The target is SecA from Burkholderia, the motor subunit of the bacterial preprotein translocase. The sequence used here may be just one domain of it.

Target sequence: MLSPHEFSMLLRVARAPDSVDPSNPAFAVLVEKRLVDDTQVRMNAVAARPALTPIGQMLLARFDEAA

The binder is an antibody Fv, starting as: VH: EVQLVESGGGLVQPGGSLRLSCAASGFTFSRYWMNWVRQAPGKGLEWVGEIVKIPDSVTTHYAESVKGRFTISRDDSKNSLYLQMNSLKTEDTAVYYCARLKISRTSDDKVSFSFDPWGQGTTVTVSS VL: DIVMTQTPLSLSVTPGQPASISCKSSQSLLHPDAATSLNWVLQKPGQSPQRLIYEVSNRASGVPDRFSGSGSGTDFTLKISRVEAEDVGVYYCMQHYEEPTFGQGTKLEIK

The site is mostly helical. It takes in the target's N-terminal stretch from M1 to R15, a few residues between N24 and L35, and a helical stretch from I55 to A66. Binder residues are marked VH or VL, and numbering runs sequentially along each chain rather than by an antibody scheme.

All structures and binding effects here are computed, not measured, and may be mistaken. Each round alters the template, meaning the best design so far, and is judged against it.

## Round 1: VL D33L

VL D33, in CDR-L1, hydrogen-bonds to target N24 and, through its backbone, to target S8. Should D33L be considered a downgrade?

Prediction: No, essentially a lateral move, and the template stays. Leucine keeps the backbone bond and trades the N24 bond for packing against target M9 and R12, while VL A34 loses touch with target H5. The gains and losses may cancel.

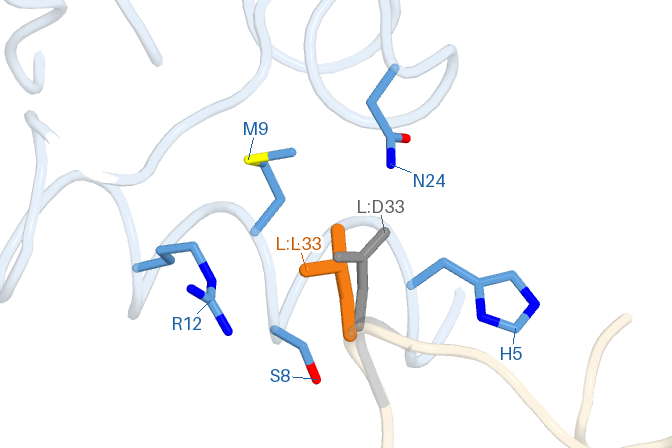
VL D33L, with the old side chain in gray, the new one in orange, and target H5, S8, M9, R12 and N24 in blue. Here and below, any dashes link polar atoms that lie close in one sampled model; only those that persist from model to model count as bonds in the text.

## Round 2: VL D33K

The same aspartate, bonded to target S8 and N24, now becomes lysine. Does reversing the charge weaken binding?

Prediction: Yes, greatly, so aspartate stays. Lysine cannot be placed with any confidence. Repulsion from nearby target R12 is plausible, but there are no reliable contacts to confirm it.

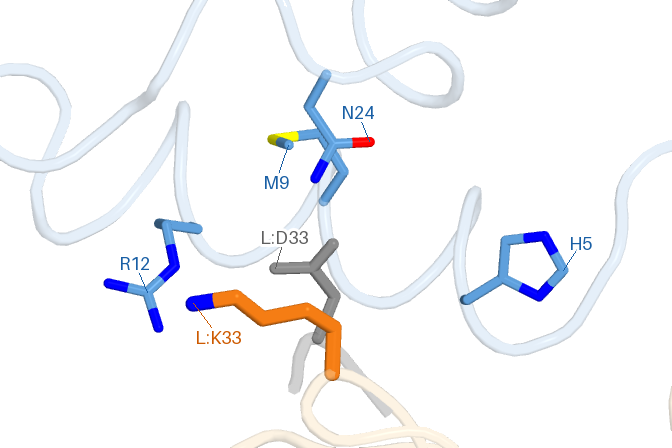
VL D33K with target H5, M9, R12 and N24.

## Round 3: VH V52E

VH V52, in CDR-H2, only grazes target L2. Is V52E expected to increase affinity?

Prediction: Yes, a large increase is expected, and the substitution enters the template. Glutamate lies against target M1 and L2, hydrogen-bonds to the L2 backbone and forms a salt bridge with target K33. VH Y32 also picks up target A66. The longer, charged side chain probably reaches polar partners that valine cannot use.

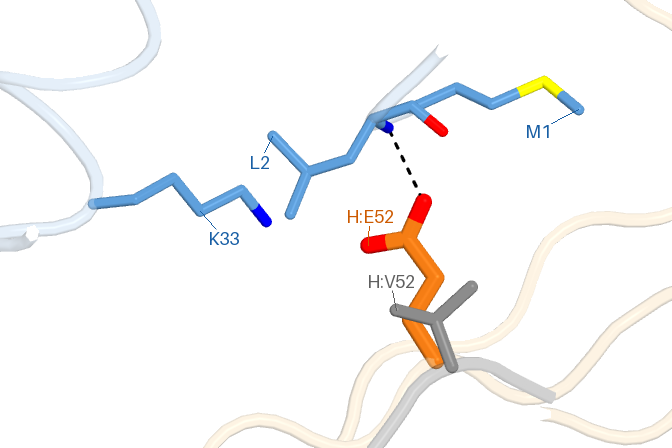
VH V52E with target M1, L2 and K33.

## Round 4: VL A34S

VL A34, in CDR-L1, rests against target P4 and H5. With A34S, is binding tightened or loosened?

Prediction: Seemingly neither, and the template is unchanged. Serine retains both contacts and adds a hydrogen bond to H5, which may only repay the cost of taking its hydroxyl out of water.

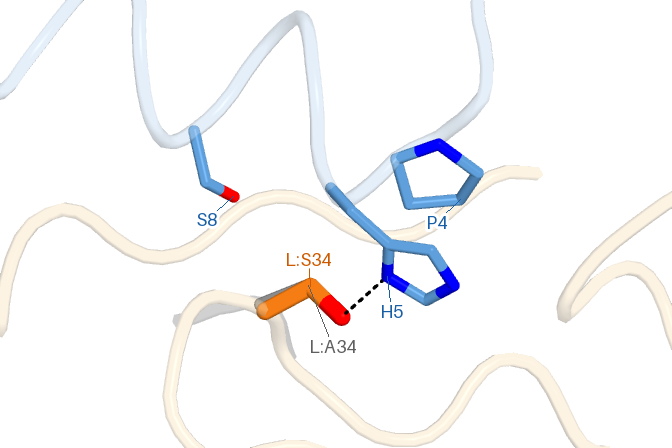
VL A34S with target P4, H5 and S8.

## Round 5: VH V111Y

VH V111, in CDR-H3, touches target F7 and F63, and its backbone bonds to target S8. What is the call on V111Y: keep, cut or indifferent?

Prediction: Cut; binding worsens. Tyrosine keeps the backbone bond and meets target F7, S8 and L11, but not F63. VH R31 loses its salt bridge to target E65, and VH Y32 leaves target A66, suggesting that the bulky ring shifts the fit.

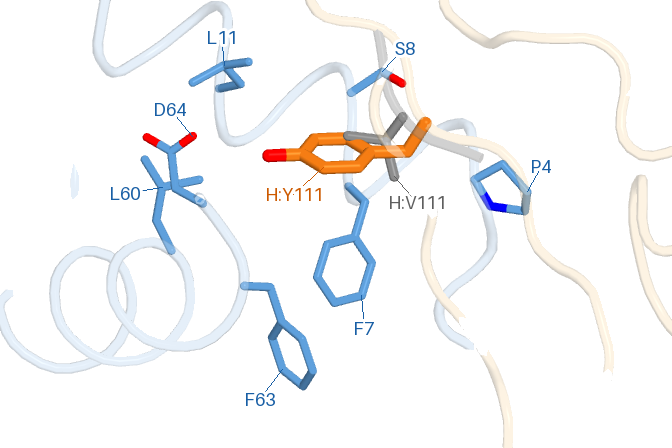
VH V111Y with target P4, F7, S8, L11 and F63.

## Round 6: VH R31N, VH K53S and VL A34S

VH R31, in CDR-H1, forms a salt bridge with target E65. VH K53, in CDR-H2, brushes target L59, and VL A34 sits against target P4 and H5. Is substituting all three a downgrade?

Prediction: No, an upgrade, and all three are carried forward. VH N31 gives up the bridge and leans on target R62, VH S53 lightly touches target L59 and R62, and VL S34 adds its bond to target H5. Since A34S alone is neutral, removing positive charge near R62 may be what helps, though neither VH substitution is tested separately.

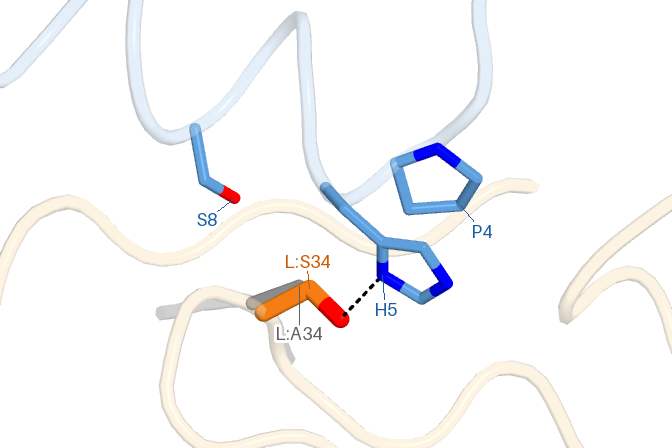
VL A34S with target P4, H5 and S8.

## Round 7: VH I103L

VH I103, in CDR-H3, nestles against the rings of target F7 and F63. Does I103L weaken binding?

Prediction: No, binding looks unaffected, and isoleucine stays. Leucine reaches both rings, although VL E99 loses contact with target M1. In this template, either hydrophobic shape seems to serve.

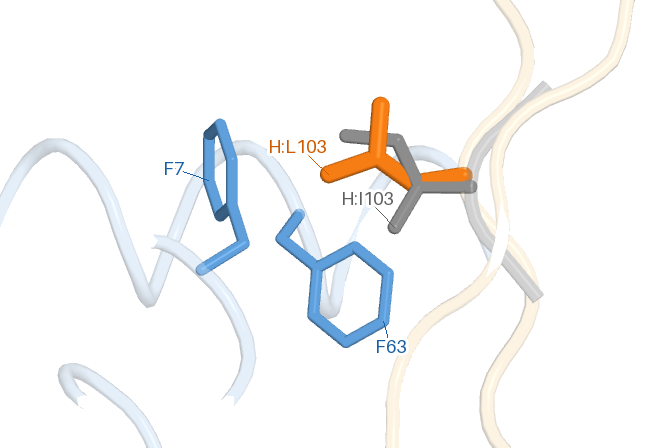
VH I103L with target F7 and F63.

## Round 8: VL D33L

In the current template, VL D33 still bonds to target S8 and N24. Is D33L expected to increase affinity in this setting?

Prediction: No; no change is expected, and it is not adopted. Leucine keeps the backbone bond and exchanges N24 for target M9. VH E52 regains a lapsed salt bridge to target K33, while VL E99 leaves target M1. Again the trade looks even.

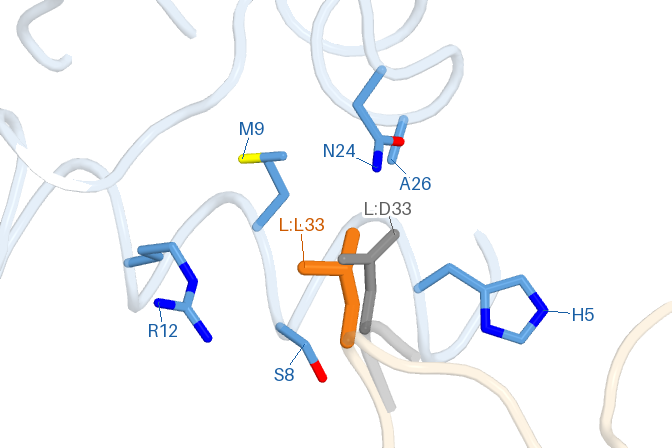
VL D33L with target S8, M9, R12 and N24.

## Round 9: VL S34Y

VL S34 touches target P4 and hydrogen-bonds to target H5. Does S34Y tighten or loosen binding?

Prediction: It loosens it, by the look of it, so serine stays. Tyrosine reaches target H5 and S8 and bonds to target N24, but gives up P4 and the H5 bond. The ring probably crowds its neighbors: VL H31 loses target H5, and VL D33 loses its backbone bond to target S8. Farther off, VH P55 leaves target L59.

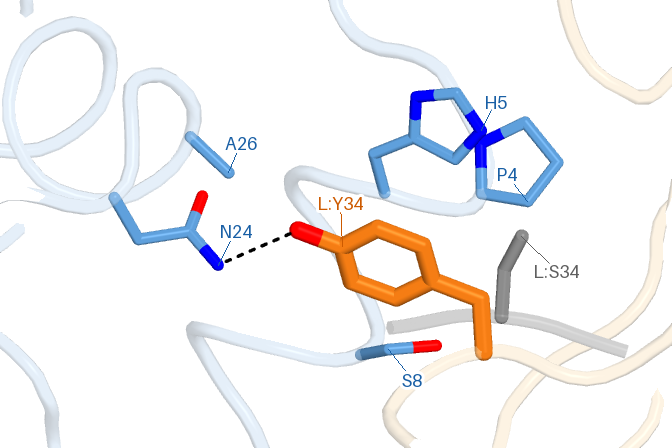
VL S34Y with target P4, H5, S8, N24 and A26.

## Round 10: VL E98V

VL E98, in CDR-L3, hardly reaches target M1. How should E98V be called: keep, cut or indifferent?

Prediction: Indifferent; binding is flat and the template stands. Valine only skims target M1, S3 and H5, so the position seems peripheral. Packing is lost between VH V111 and target S8, and between VL E99 and target M1, at no evident cost.

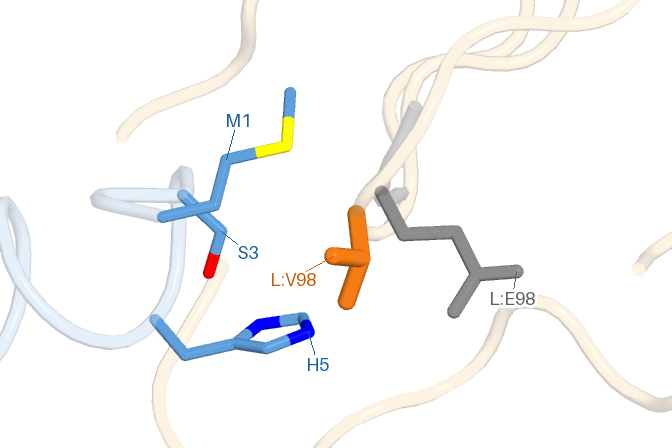
VL E98V with target M1, S3 and H5.

## Round 11: VH Y32K, VH W33I and VH V111S

In CDR-H1, VH Y32 currently has no stable target contact, while VH W33 covers target L2 and F7. VH V111 lies against target P4, F7 and S8. Does this triple substitution count as a downgrade?

Prediction: Yes, a large one, and it is dropped. Neither VH K32 nor VH I33 holds a steady contact, and VH S111 keeps only F7 and the backbone bond to S8. VH P55 also loses target L59 and R62, and new contacts with target M1, L2 and K33 do not compensate. Thinner hydrophobic cover around F7 is a likely cause, but no single substitution can be blamed.

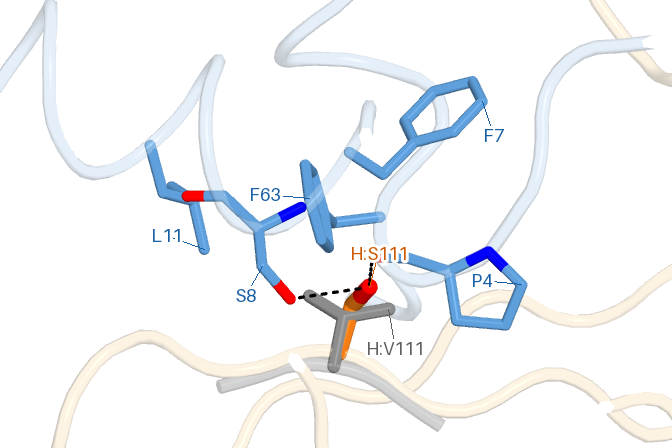
VH V111S with target P4, F7, S8, L11 and F63.

## Round 12: VH D56E

VH D56, in CDR-H2, rests on target I55. Does lengthening it to glutamate weaken binding?

Prediction: No, binding looks much the same, and aspartate remains. Glutamate only grazes I55, VH I54 loses target L59, and VH D109 loses target L11. These contacts apparently matter little here.

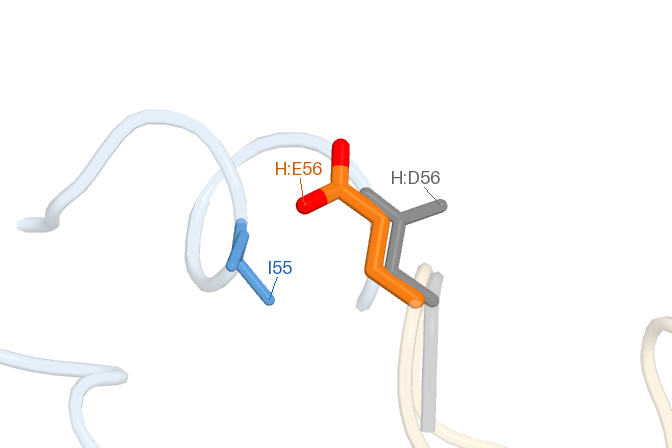
VH D56E with target I55.

## Round 13: VL S37M

VL S37, in CDR-L1, makes glancing contact with target P4. Should S37M be expected to raise affinity?

Prediction: No; a decrease is expected, so serine stays. Methionine presses on P4, and VH gains contacts with target R62 and D64. However, VH I54 and P55 both leave target L59, and VH D109 leaves target L11. The extra bulk may tilt the binder, though these mixed changes give no clear explanation.

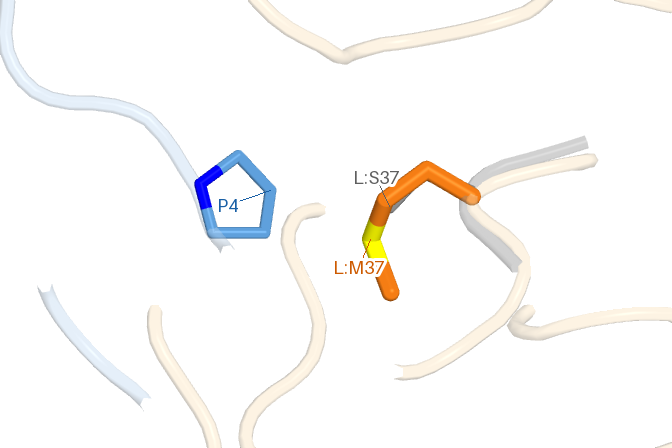
VL S37M with target P4.

## Round 14: VH D109T

VH D109, in CDR-H3, touches target L11 and R15 and forms a salt bridge with the latter. With D109T, is binding tightened or loosened?

Prediction: Tightened, by the look of it, and threonine joins the template. It settles against target R12 instead, while VH V111 stops packing against target S8 and VL E99 leaves target M1. An exposed salt bridge can be worth little, and threonine may fit with a smaller cost of shedding water, but the contacts alone do not explain the gain.

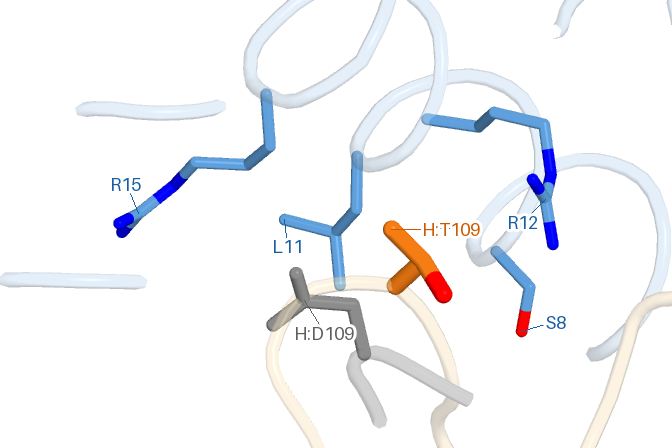
VH D109T with target S8, L11, R12 and R15.

## Round 15: VL Y97H

VL Y97, in CDR-L3, lies against target H5 and bonds to it through its own backbone. Keep, cut or indifferent on Y97H?

Prediction: Indifferent; binding is flat, and tyrosine stays. Histidine preserves both interactions, suggesting that the smaller ring is enough.

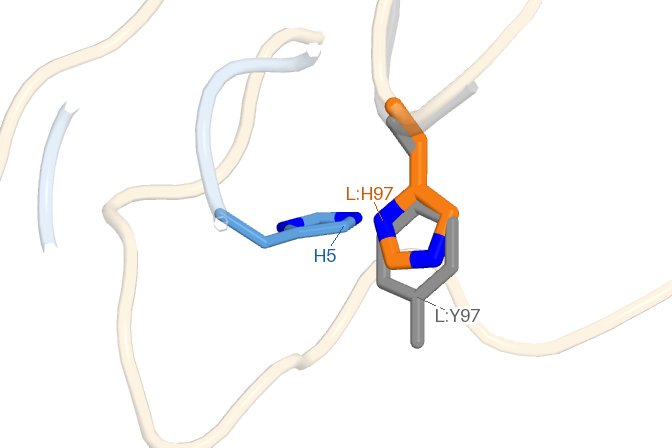
VL Y97H with target H5.

## Round 16: VH N31R, VH T109D and VL D33Y

VH N31 touches target R62 and now hydrogen-bonds to target E65, VH T109 meets target R12, and VL D33 bonds to target S8 and N24. Are the two VH reversions plus VL D33Y a downgrade?

Prediction: Yes, a steep one, and none is retained. VH R31 and D109 restore their salt bridges to target E65 and R15. VL Y33 keeps the S8 bond, spreads over target M9, R12 and N24, and bonds to the target D21 backbone. Undoing round 14 probably contributes, but the shares of the loss cannot be separated.

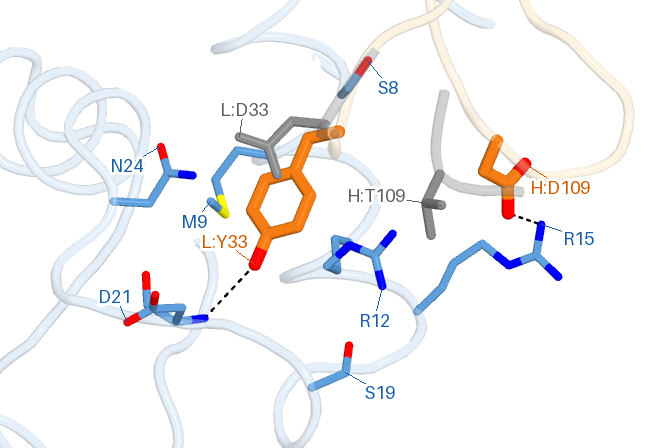
VL D33Y and VH T109D with target S8, M9, R12, R15, D21 and N24.

## Round 17: VH T109G

VH T109 leans on target R12. Does removing its side chain with T109G weaken binding?

Prediction: Yes, it does, so threonine stays. Glycine loses R12 and scarcely reaches target L11, although VH V111 regains packing against target S8. Threonine's advantage thus seems to go beyond removing a charge, perhaps to its packing or a less flexible loop.

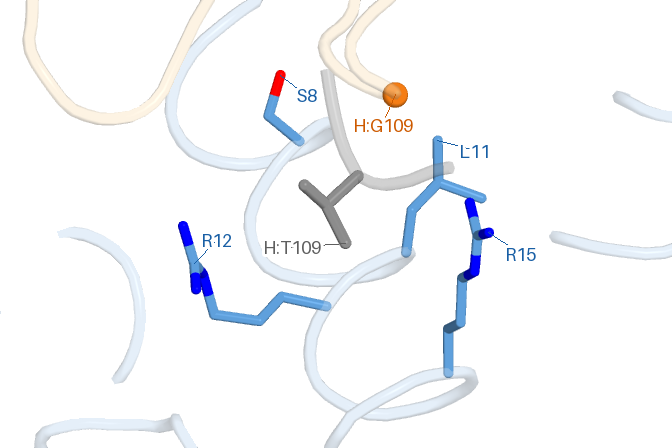
VH T109G with target S8, L11, R12 and R15.

## Round 18: VH I103L

VH I103 still contacts target F7 and F63, now with VH T109 in the same loop. Is I103L expected to increase affinity here?

Prediction: No; a decrease is expected, and isoleucine remains. Leucine touches both rings, and contacts even appear elsewhere, including a salt bridge from VH R105 to target D64, so the contacts do not explain the loss. The contrast with round 7 hints that the preference depends on the rest of the loop.

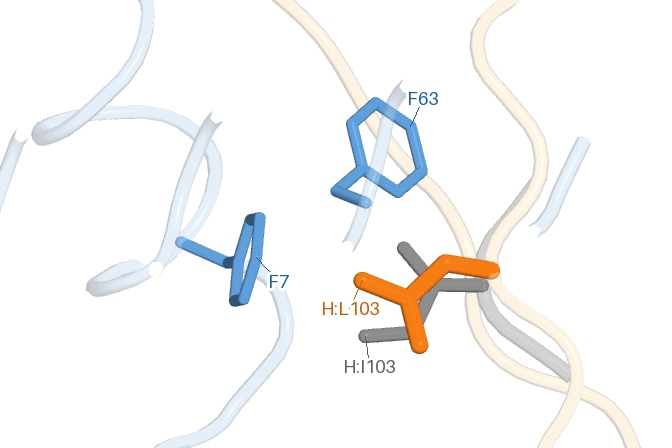
VH I103L with target F7 and F63.

## What does this target want from a binder?

The best design is the template from round 14, which carries VH R31N, V52E, K53S and D109T with VL A34S. It is predicted to bind far better than the starting design, with a confidently modelled interface.

Final sequence: VH: EVQLVESGGGLVQPGGSLRLSCAASGFTFSNYWMNWVRQAPGKGLEWVGEIESIPDSVTTHYAESVKGRFTISRDDSKNSLYLQMNSLKTEDTAVYYCARLKISRTSDTKVSFSFDPWGQGTTVTVSS VL: DIVMTQTPLSLSVTPGQPASISCKSSQSLLHPDSATSLNWVLQKPGQSPQRLIYEVSNRASGVPDRFSGSGSGTDFTLKISRVEAEDVGVYYCMQHYEEPTFGQGTKLEIK

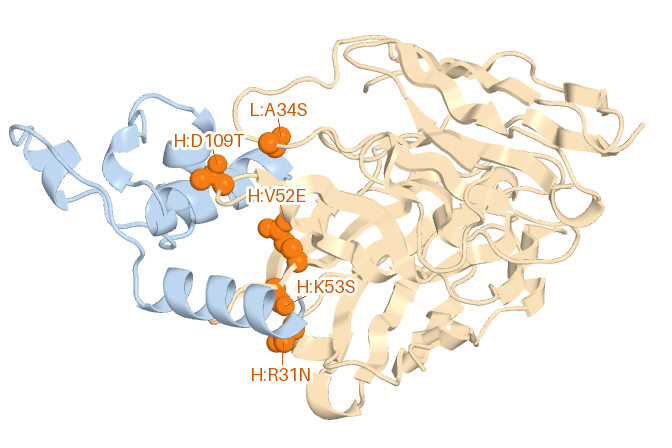
The final complex, with the target in pale blue, the binder in pale orange and the side chains that differ from the start as orange spheres.

The predictions favor hydrophobic cover around target F7 and its neighbors L2, P4 and F63, supplied by VH W33, I103, V111 and F113. Beside this patch, glutamate at VH 52 gives the clearest single gain. Its bond to the target L2 backbone is present in the final design, whereas its salt bridge comes and goes.

They also favor threonine over aspartate or glycine at VH 109, against target R12. Small neutral residues at VH 31 and 53 appear to suit the area around target R62, although that evidence comes from combined substitutions. Near target P4 and H5, the preference is for small side chains at VL 34 and 37, while either tyrosine or histidine serves at VL 97.

The predictions argue against lysine at VL 33, bulky residues at VL 34, VL 37 or VH 111, leucine at VH 103 alongside VH T109, and the combination that shrinks VH W33 and V111. Extra contacts and salt bridges are not in themselves a sign of tighter predicted binding.